# Fitting a minibinder to a bacterial flavoprotein domain

The surface covered by the binder consisted largely of exposed strands, offering backbone hydrogen bonds and hydrophobic side chains, with charged residues scattered among them. It belonged to the DNA/pantothenate metabolism flavoprotein C-terminal domain-containing protein of an Omnitrophica bacterium.

The target: MVRPKKIRVLVTAGPTWVRIDRVRVLTNLFSGRTGFLIAKFLKDKGFPTTLLLGPARFISEAKGLNLIRFKYFEELRSLIKKELKGRAYKVVIHSAAVSDYKPLKVYKGKISSSQDRLLIELKPTPKIIKEIRRIRPDIYLIQFKLEVGETKNKLIDKAYKSLLENNSDLVVANDLKDIRGSGHRAYLIDREKNVEVIRGRRDLAQKLFRVVKKLGRENV

The starting binder, 63 residues long: MKVKDDNLVIEFIKEDGKIKGYVYYKNKLIADFELSKDGKAELYIMIDDELVILYFILSSSSF

A model of the two together, with the target as the first chain:
């Protein structure tokens, strides 16, 4: 008996760095643990899973997980393009916390502490989420969206707007206050603006597994 | 008309052995911060209703 072929999943997780000078970087504090747990859960459920993981301070190895590490924004950008062109991924879970800005020029040396004043101009980075959709219009794209200080309704509205702007299929929305709490509440929002409440990392992984499982049965 | 009005400018000022930072968007001050002794700062700032997170860290070991 021939088993149905499991769909292939690409997960991005963790922060990116952009250089300021030889020794300093801009980044963010998101560890990539949530994206790692999702990737591990999907792999343990039998889905071929590649994880692109940024700098992490937790144990990030799992048997059978295709783990590729990066540090810098351009490394992640290049890896994503390579993977999307080289493999038949059906699902992309883009949970990486990519840098939104980079210096106009990278300073060649360490910025001297003897200077009393220094100005650094930063320009917006290319939007990786939009590039993913452009390279692969056919994939199921799962986006993450973080907000600060929003009510439930405003958080949902902003995340839904972002989903439409990026032509994503699903968005996982958090407010910073809910990440710091023990509840880890999030909202899962689809293209029809159906909303499902997520209560913690394990619940998130389970709900995303159900989405991927359904896509594998439909062979979309 | 300047095409680069989407850029940020960060001004670092050394005062009393500390380094303070000031973030400008469209020539307006939108945030300020102080670097820790090891050159770290974490910023959560709103730019055109979008959350931008900036964290300065050392990319190499201490000396």
């Amino acid at each position: 008996m021939v088993r149905p072929k499991k769909i292939r999943v690409l997960v991005t997780a963790g922060p990116t760095w952009v250089r300021i000078d030889r020794v300093r970087v801009l980044t963010n504090l998101f560890s990539g643990r949530t994206g790692f747990l999702i990737a591990k859960f999907l792999k343990d459920k039998g889905f071929p899973t590649t994880l692109l993981l940024g700098p992490a301070r937790f144990i990030s190895e799992a048997k059978g997980l295709n783990l590729i590490r990066f540090k810098y924004f351009e490394e992640l950008r290049s890896l994503i393009k390579k993977e999307l062109k080289g493999r038949a991924y059906k699902v992309v879970i883009h949970s990486a916390a990519v840098s939104d800005y980079k210096p106009l020029k990278v300073y060649k040396g360490k910025i001297s502490s003897s200077q009393d004043r220094l100005l650094i101009e930063l320009k917006p980075t290319p939007k990786i989420i939009k590039e993913i959709r452009r390279i692969r219009p056919d994939i199921y794209l799962i986006q993450f969206k973080l907000e600060v200080g929003e009510t439930k309704n405003k958080l949902i509205d902003k995340a839904y707007k972002s989903l439409l702007e990026n032509n994503s299929d699903l968005v996982v929305a958090n407010d910073l206050k809910d990440i710091r709490g023990s509840g880890h509440r999030a909202y899962l929002i689809d293209r029809e603006k159906n909303v499902e409440v997520i209560r913690g990392r394990r619940d998130l992984a389970q709900k995303l597994f159900r989405v991927v499982k359904k896509l594998g049965r439909e062979n979309v | 008309m300047k095409v680069k009005d989407d850029n940020l400018v960060i001004e670092f000022i050394k005062e009393d052995g500390k380094i303070k930072g000031y973030v400008y968007y469209k020539n307006k001050l939108i945030a300020d911060f102080e670097l820790s002794k090891d050159g770290k700062a974490e910023l959560y700032i709103m730019i055109d209703d979008e959350l931008v997170i900036l964290y300065f860290i050392l990319s190499s070991s201490s000396f």

Structures and outcomes alike came from computed predictions, not from measurements.

At the outset, the binder's first strand paired with the target around Leu118 to Leu122, and its fifth strand with the target's Val25 and Thr27. Each candidate added substitutions to the running best binder, and only improvements were carried forward.

## 1. Glutamine in place of Ser59

With this loop substitution, predicted binding was unaffected. Glutamine kept the backbone hydrogen bond to the target's Val23 and also reached its Trp17, Val25 and Tyr72. Those extra contacts brought no clear benefit, so the starting design stayed.

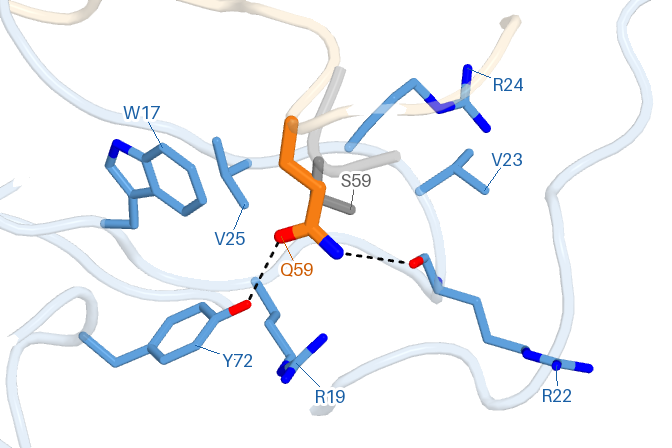
Glutamine (new, orange) in place of Ser59 (old, gray), with target residues in blue, including Trp17, Val23, Val25 and Tyr72. Here and below, any dashes link polar atoms that lie close in one sampled model; the text goes by what most predictions agree on, which may be fewer bonds.

## 2. Lysine in place of Glu15, phenylalanine in place of Leu58

Think of this pair as a predicted upgrade to binding. On the fifth strand, leucine had only grazed the target's Val23 and Arg24, whereas phenylalanine rested against Arg24, as flat rings often do with arginine. Position 15, on the first strand, had no steady contact before or after. The ring seemed the likelier cause, though neither substitution was tested alone. Both were carried forward.

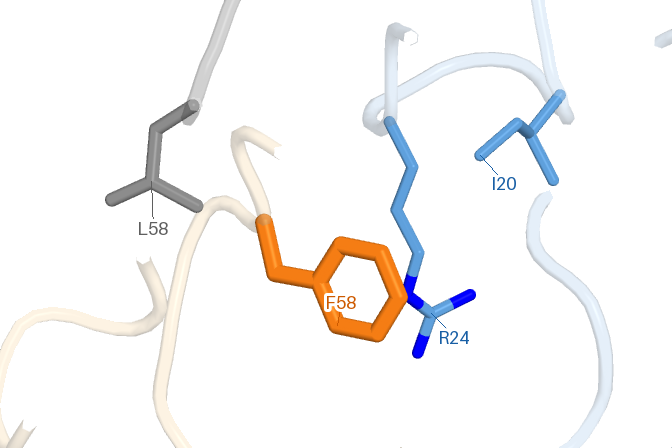
Phenylalanine in place of Leu58 near the target's Ile20 and Arg24, with the old binder overlaid on the new pose.

## 3. Leucine in place of Phe12, tyrosine in place of Phe63

This candidate retained the running best's predicted affinity. On the first strand, leucine kept the backbone bond to the target's Leu118 but gave up its Ile120. The binder's last residue left the target's Arg24 and Asp116 to Leu118 for its Arg57. Gains and losses may have cancelled, and neither substitution was kept.

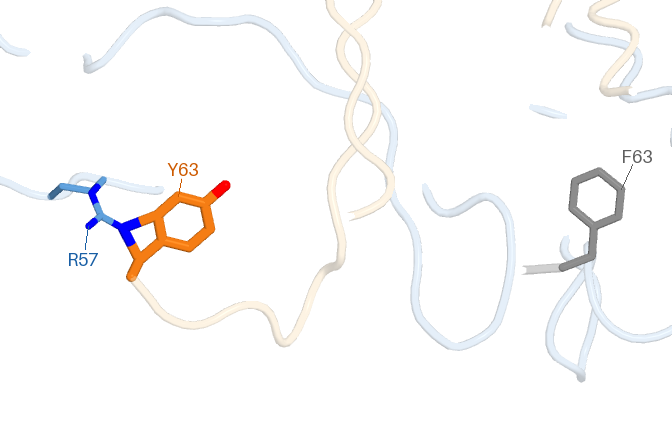
Tyrosine in place of Phe63 near the target's Arg57, with the old binder overlaid on the new pose.

## 4. Leucine in place of Val9, arginine in place of Met46

When these substitutions were applied, modelled binding strengthened. Position 9, on the first strand, touched the target's Leu119 either way. On the fourth strand, methionine had lacked a steady partner, but arginine formed salt bridges with the target's Glu147 and Glu150 and a hydrogen bond to its Val148 backbone. That charge pairing plausibly outweighed repulsion from the target's nearby Lys158, though leucine may also have contributed. Both joined the running best.

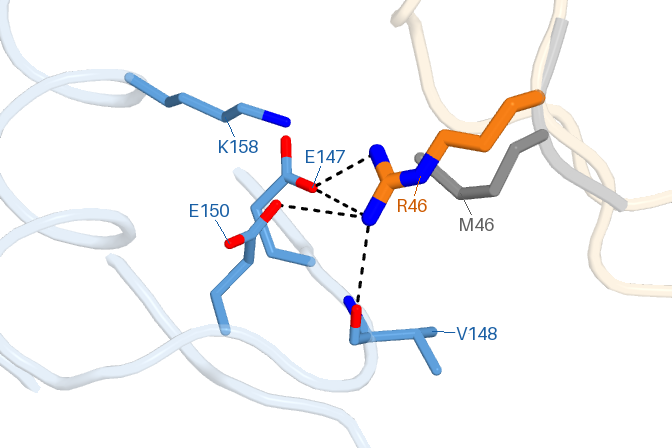
Arginine in place of Met46, with the target's Glu147, Val148, Glu150 and Lys158.

## 5. Glutamate in place of Leu51

For this binder, glutamate here hindered predicted binding. The fifth-strand leucine had lain across the target's Leu146, Glu147 and Val148. Glutamate put a negative charge beside Glu147, whose salt bridge to the binder's Arg46 disappeared. Repulsion was the likely problem, and leucine stayed.

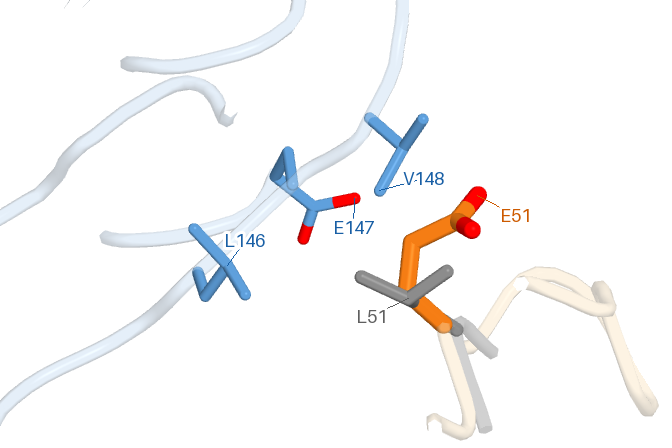
Glutamate in place of Leu51, with the target's Leu146, Glu147 and Val148.

## 6. Isoleucine in place of Tyr44, leucine in place of Ile57

With both in place, computed binding was about the same as for the running best. On the fourth strand, isoleucine lost tyrosine's hydrogen bond to the target's Arg180 and most of its contact with the target's Val148 and Leu176, suggesting these were dispensable. On the fifth, leucine preserved the contacts with the target's Val25 and Thr27. Neither was adopted.

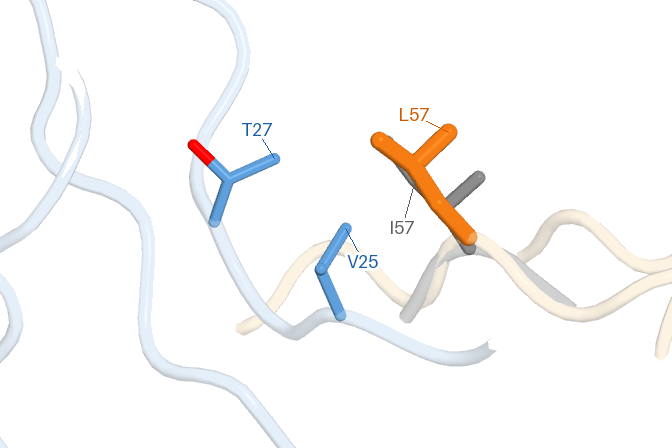
Leucine in place of Ile57, with the target's Val25 and Thr27.

## 7. Phenylalanine in place of Leu8, leucine in place of Tyr44

As for this pair, predicted binding was unaffected. Phenylalanine took over the same first-strand contacts with the target's Tyr101 and Leu122, one hydrophobic side chain apparently serving for another. Leucine at 44 held only the target's Val148. The running best stood.

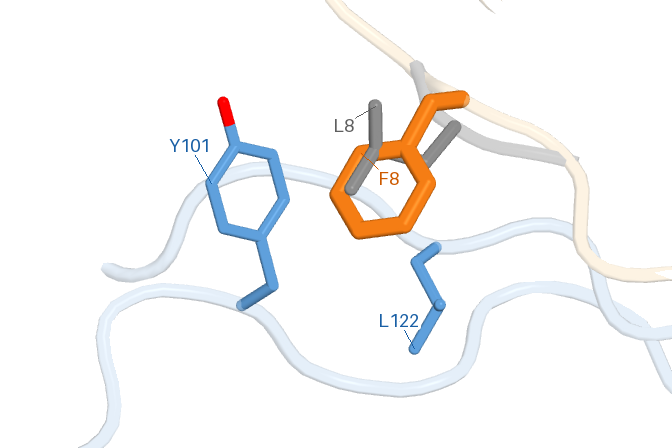
Phenylalanine in place of Leu8, with the target's Tyr101 and Leu122.

## 8. Glutamate in place of Leu54

This substitution amounted to a downgrade in predicted binding. The fifth-strand leucine had nestled against the target's Leu26, while glutamate scarcely engaged anything, and the binder's Phe56 lost the target's Ile20. A charged group probably suited this hydrophobic spot poorly, and it was dropped.

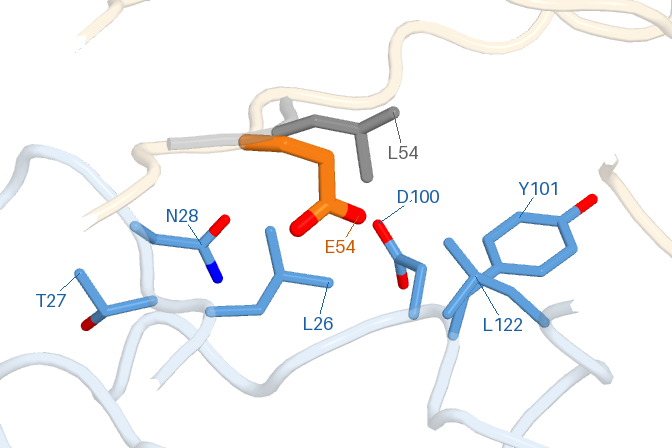
Glutamate in place of Leu54, with target residues including Leu26, Thr27, Asp100 and Tyr101.

## 9. Methionine in place of Arg46, leucine in place of Phe58

These two reversions diminished predicted affinity versus the running best. Methionine gave up the salt bridges to the target's Glu147 and Glu150. Leucine still met the target's Arg24 but lost its Leu118, which phenylalanine had also been touching. The cost could not be divided between them, so the binder kept Arg46 and Phe58.

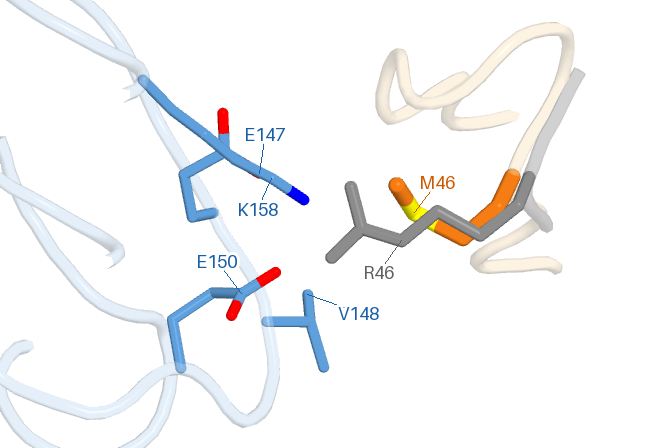
Methionine in place of Arg46, with the target's Glu147, Val148, Glu150 and Lys158.

## 10. Leucine in place of Met1

When this substitution was made at the binder's N-terminus, binding was predicted to strengthen. Methionine had made no steady contact, and leucine merely brushed the target's Leu119. Elsewhere, the binder's Ile13, Lys15 and Ser60 gained contacts while its Lys14 and Phe63 lost some. The contacts offered no clear explanation, but this became the running best.

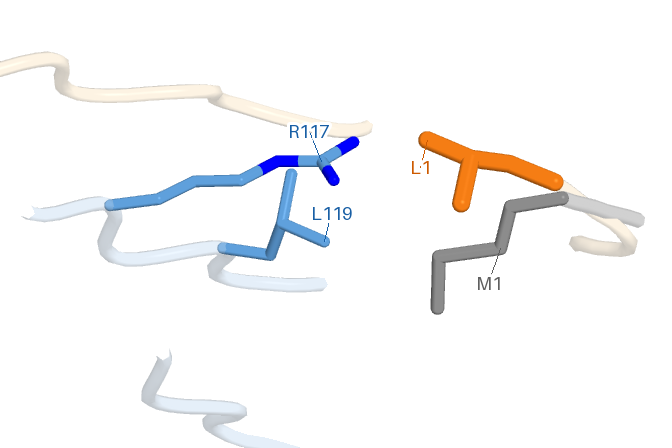
Leucine in place of Met1, with the target's Arg117 and Leu119.

## 11. Tyrosine in place of Phe12, lysine in place of Tyr44

For this binder, the pair hindered modelled binding and was set aside. Tyrosine at 12 kept the contacts with the target's Leu118 and Ile120, while lysine lost the target's Val148 and Arg180. Earlier candidates had tolerated similar losses, so the likelier causes were a positive charge near that arginine, a hydroxyl in position 12's hydrophobic surroundings, or both.

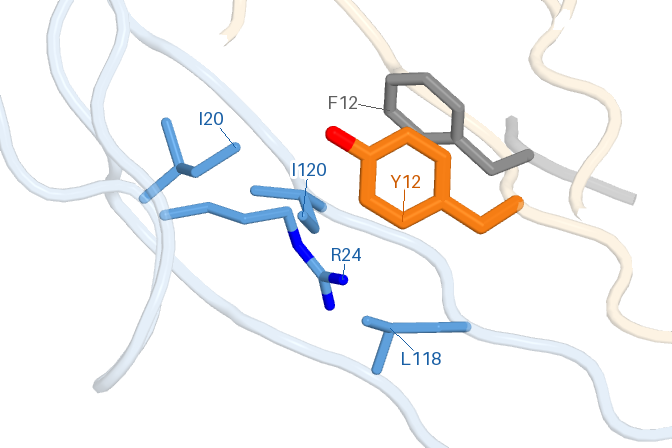
Tyrosine in place of Phe12, with the target's Ile20, Arg24, Leu118 and Ile120.

## 12. Valine in place of Ile10, proline in place of Leu51

With these in place, predicted binding roughly matched the running best, which stayed. Valine preserved the first strand's backbone bond to the target's Ile120 and the contact with its Leu122. Proline lost the target's Leu146 but still covered its Glu147 and Val148. Proline often disrupts strands, yet this position had made no backbone bond to the target, which may explain the tolerance.

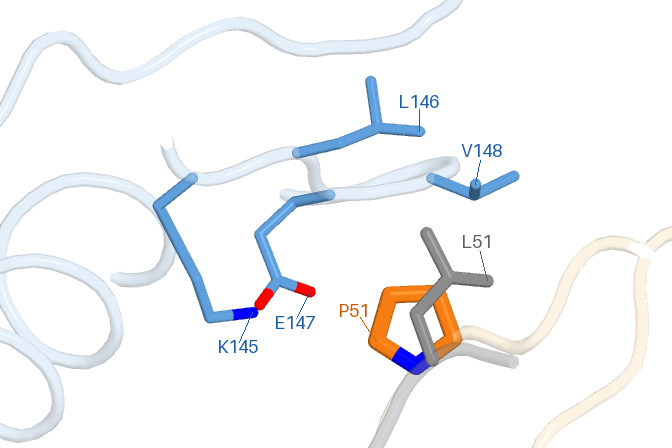
Proline in place of Leu51, with the target's Lys145 through Val148.

## 13. Alanine in place of Lys4, proline in place of Leu51

On the matter of this pair, computed binding was unaffected. Loop position 4 hardly reached the target's Glu121 with either side chain, so there was probably little to lose. Proline again rested on the target's Glu147 and Val148. Neither was carried forward.

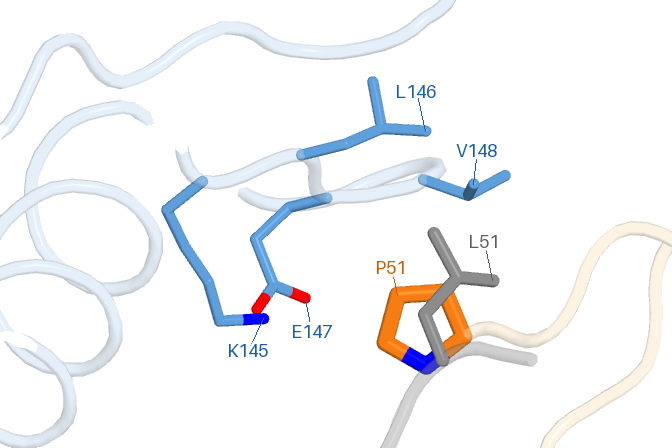
Proline in place of Leu51, beside the target's Lys145, Leu146, Glu147 and Val148.

## 14. Isoleucine in place of Tyr44, proline in place of Leu51

Think of this combination as neutral for predicted binding. Isoleucine kept the target's Val148 but released its Leu176 and Arg180, and proline behaved as before. The binder's Ile53 picked up the target's Leu176, perhaps compensating. The running best was unchanged.

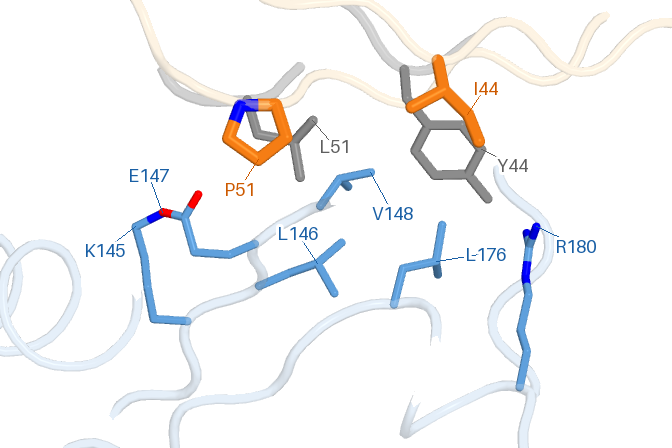
Proline in place of Leu51 and isoleucine in place of Tyr44, with the target's Lys145 through Val148, Leu176 and Arg180.

## 15. Lysine in place of Leu9, methionine in place of Ile10

These first-strand substitutions diminished predicted affinity and were discarded. Lysine left the target's Leu119 for its Glu121, while methionine kept the old contacts and added packing against the target's Ile120. However, the binder's Val3, Ile13 and Lys15 lost their partners, suggesting that one or both substitutions made the strand sit less well.

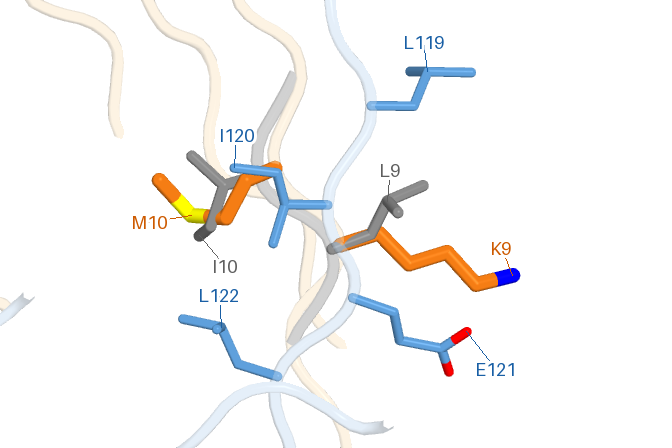
Methionine in place of Ile10 and lysine in place of Leu9, with the target's Leu119 through Leu122.

## 16. Isoleucine in place of Leu54

When this substitution was applied, modelled binding weakened, so leucine remained. Isoleucine only skimmed the target's Leu26, and the binder's Phe56 lost the target's Ile20, just as with glutamate. Isoleucine is similarly hydrophobic to leucine but branches closer to the backbone, so this site apparently depended on shape too.

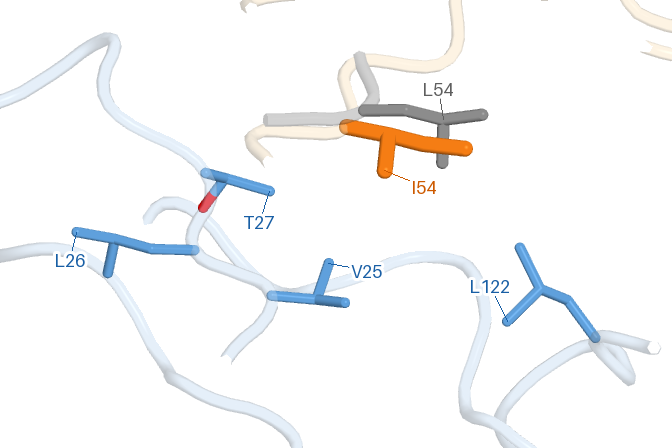
Isoleucine in place of Leu54, with the target's Val25, Leu26, Thr27 and Leu122.

## 17. Asparagine in place of Ile10, tyrosine in place of Phe58

For this binder, the pair severely hindered predicted binding and was rejected. Asparagine lost both the backbone bond to the target's Ile120 and the contact with its Leu122. Tyrosine kept the target's Arg24 but traded its Leu118 for its Val23. The pose shifted, and the binder's Leu8 and Leu54 also lost packing. A polar residue at position 10 may have unseated the first strand, though tyrosine's share was not isolated.

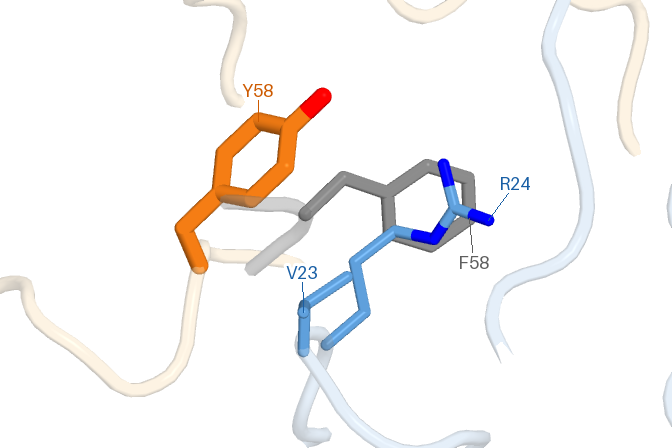
Tyrosine in place of Phe58 near the target's Val23 and Arg24, with the old binder overlaid on the new pose.

## What the predictions favored

The overall best was candidate 10: LKVKDDNLLIEFIKKDGKIKGYVYYKNKLIADFELSKDGKAELYIRIDDELVILYFIFSSSSF

It carried leucine in place of both Met1 and Val9, lysine in place of Glu15, arginine in place of Met46 and phenylalanine in place of Leu58. It was predicted to bind far better than the start, with a confidently modelled interface.

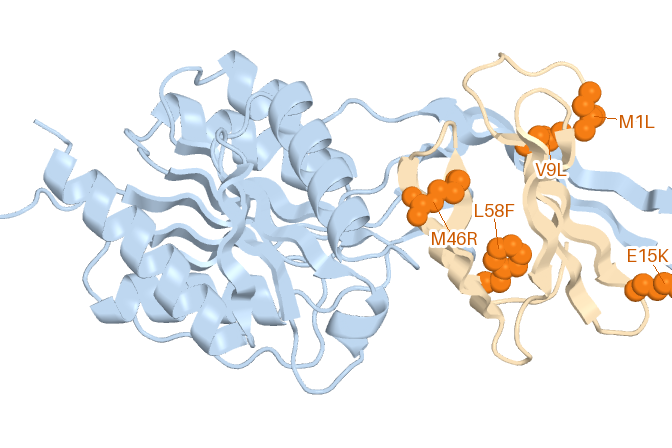
The final complex, with the target pale blue, the binder pale orange and the side chains that differ from the start as orange spheres.

The predictions favored a binder that paired backbones along two target strands. Binder positions 8, 10, 12 and 14 followed the target from Leu122 to Asp116, while positions 55, 57 and 59 followed it from Thr27 to Val23. Hydrophobic side chains suited binder positions 8, 9, 10 and 12, and position 54 preferred leucine against the target's Leu26. Arginine at 46, facing the target's Glu147 and Glu150, and phenylalanine at 58, against its Arg24 and Leu118, were also favored, although each was only tested alongside another substitution. Leucine at position 1 helped for unclear reasons.

Binder position 44 accepted other hydrophobic residues, and 51 accepted proline. The predictions argued against glutamate at 51 or 54 and isoleucine at 54. Less certainly, since these came in pairs, they also disfavored lysine at 9 or 44, methionine at 10, tyrosine at 12 and, above all, asparagine at 10 combined with tyrosine at 58.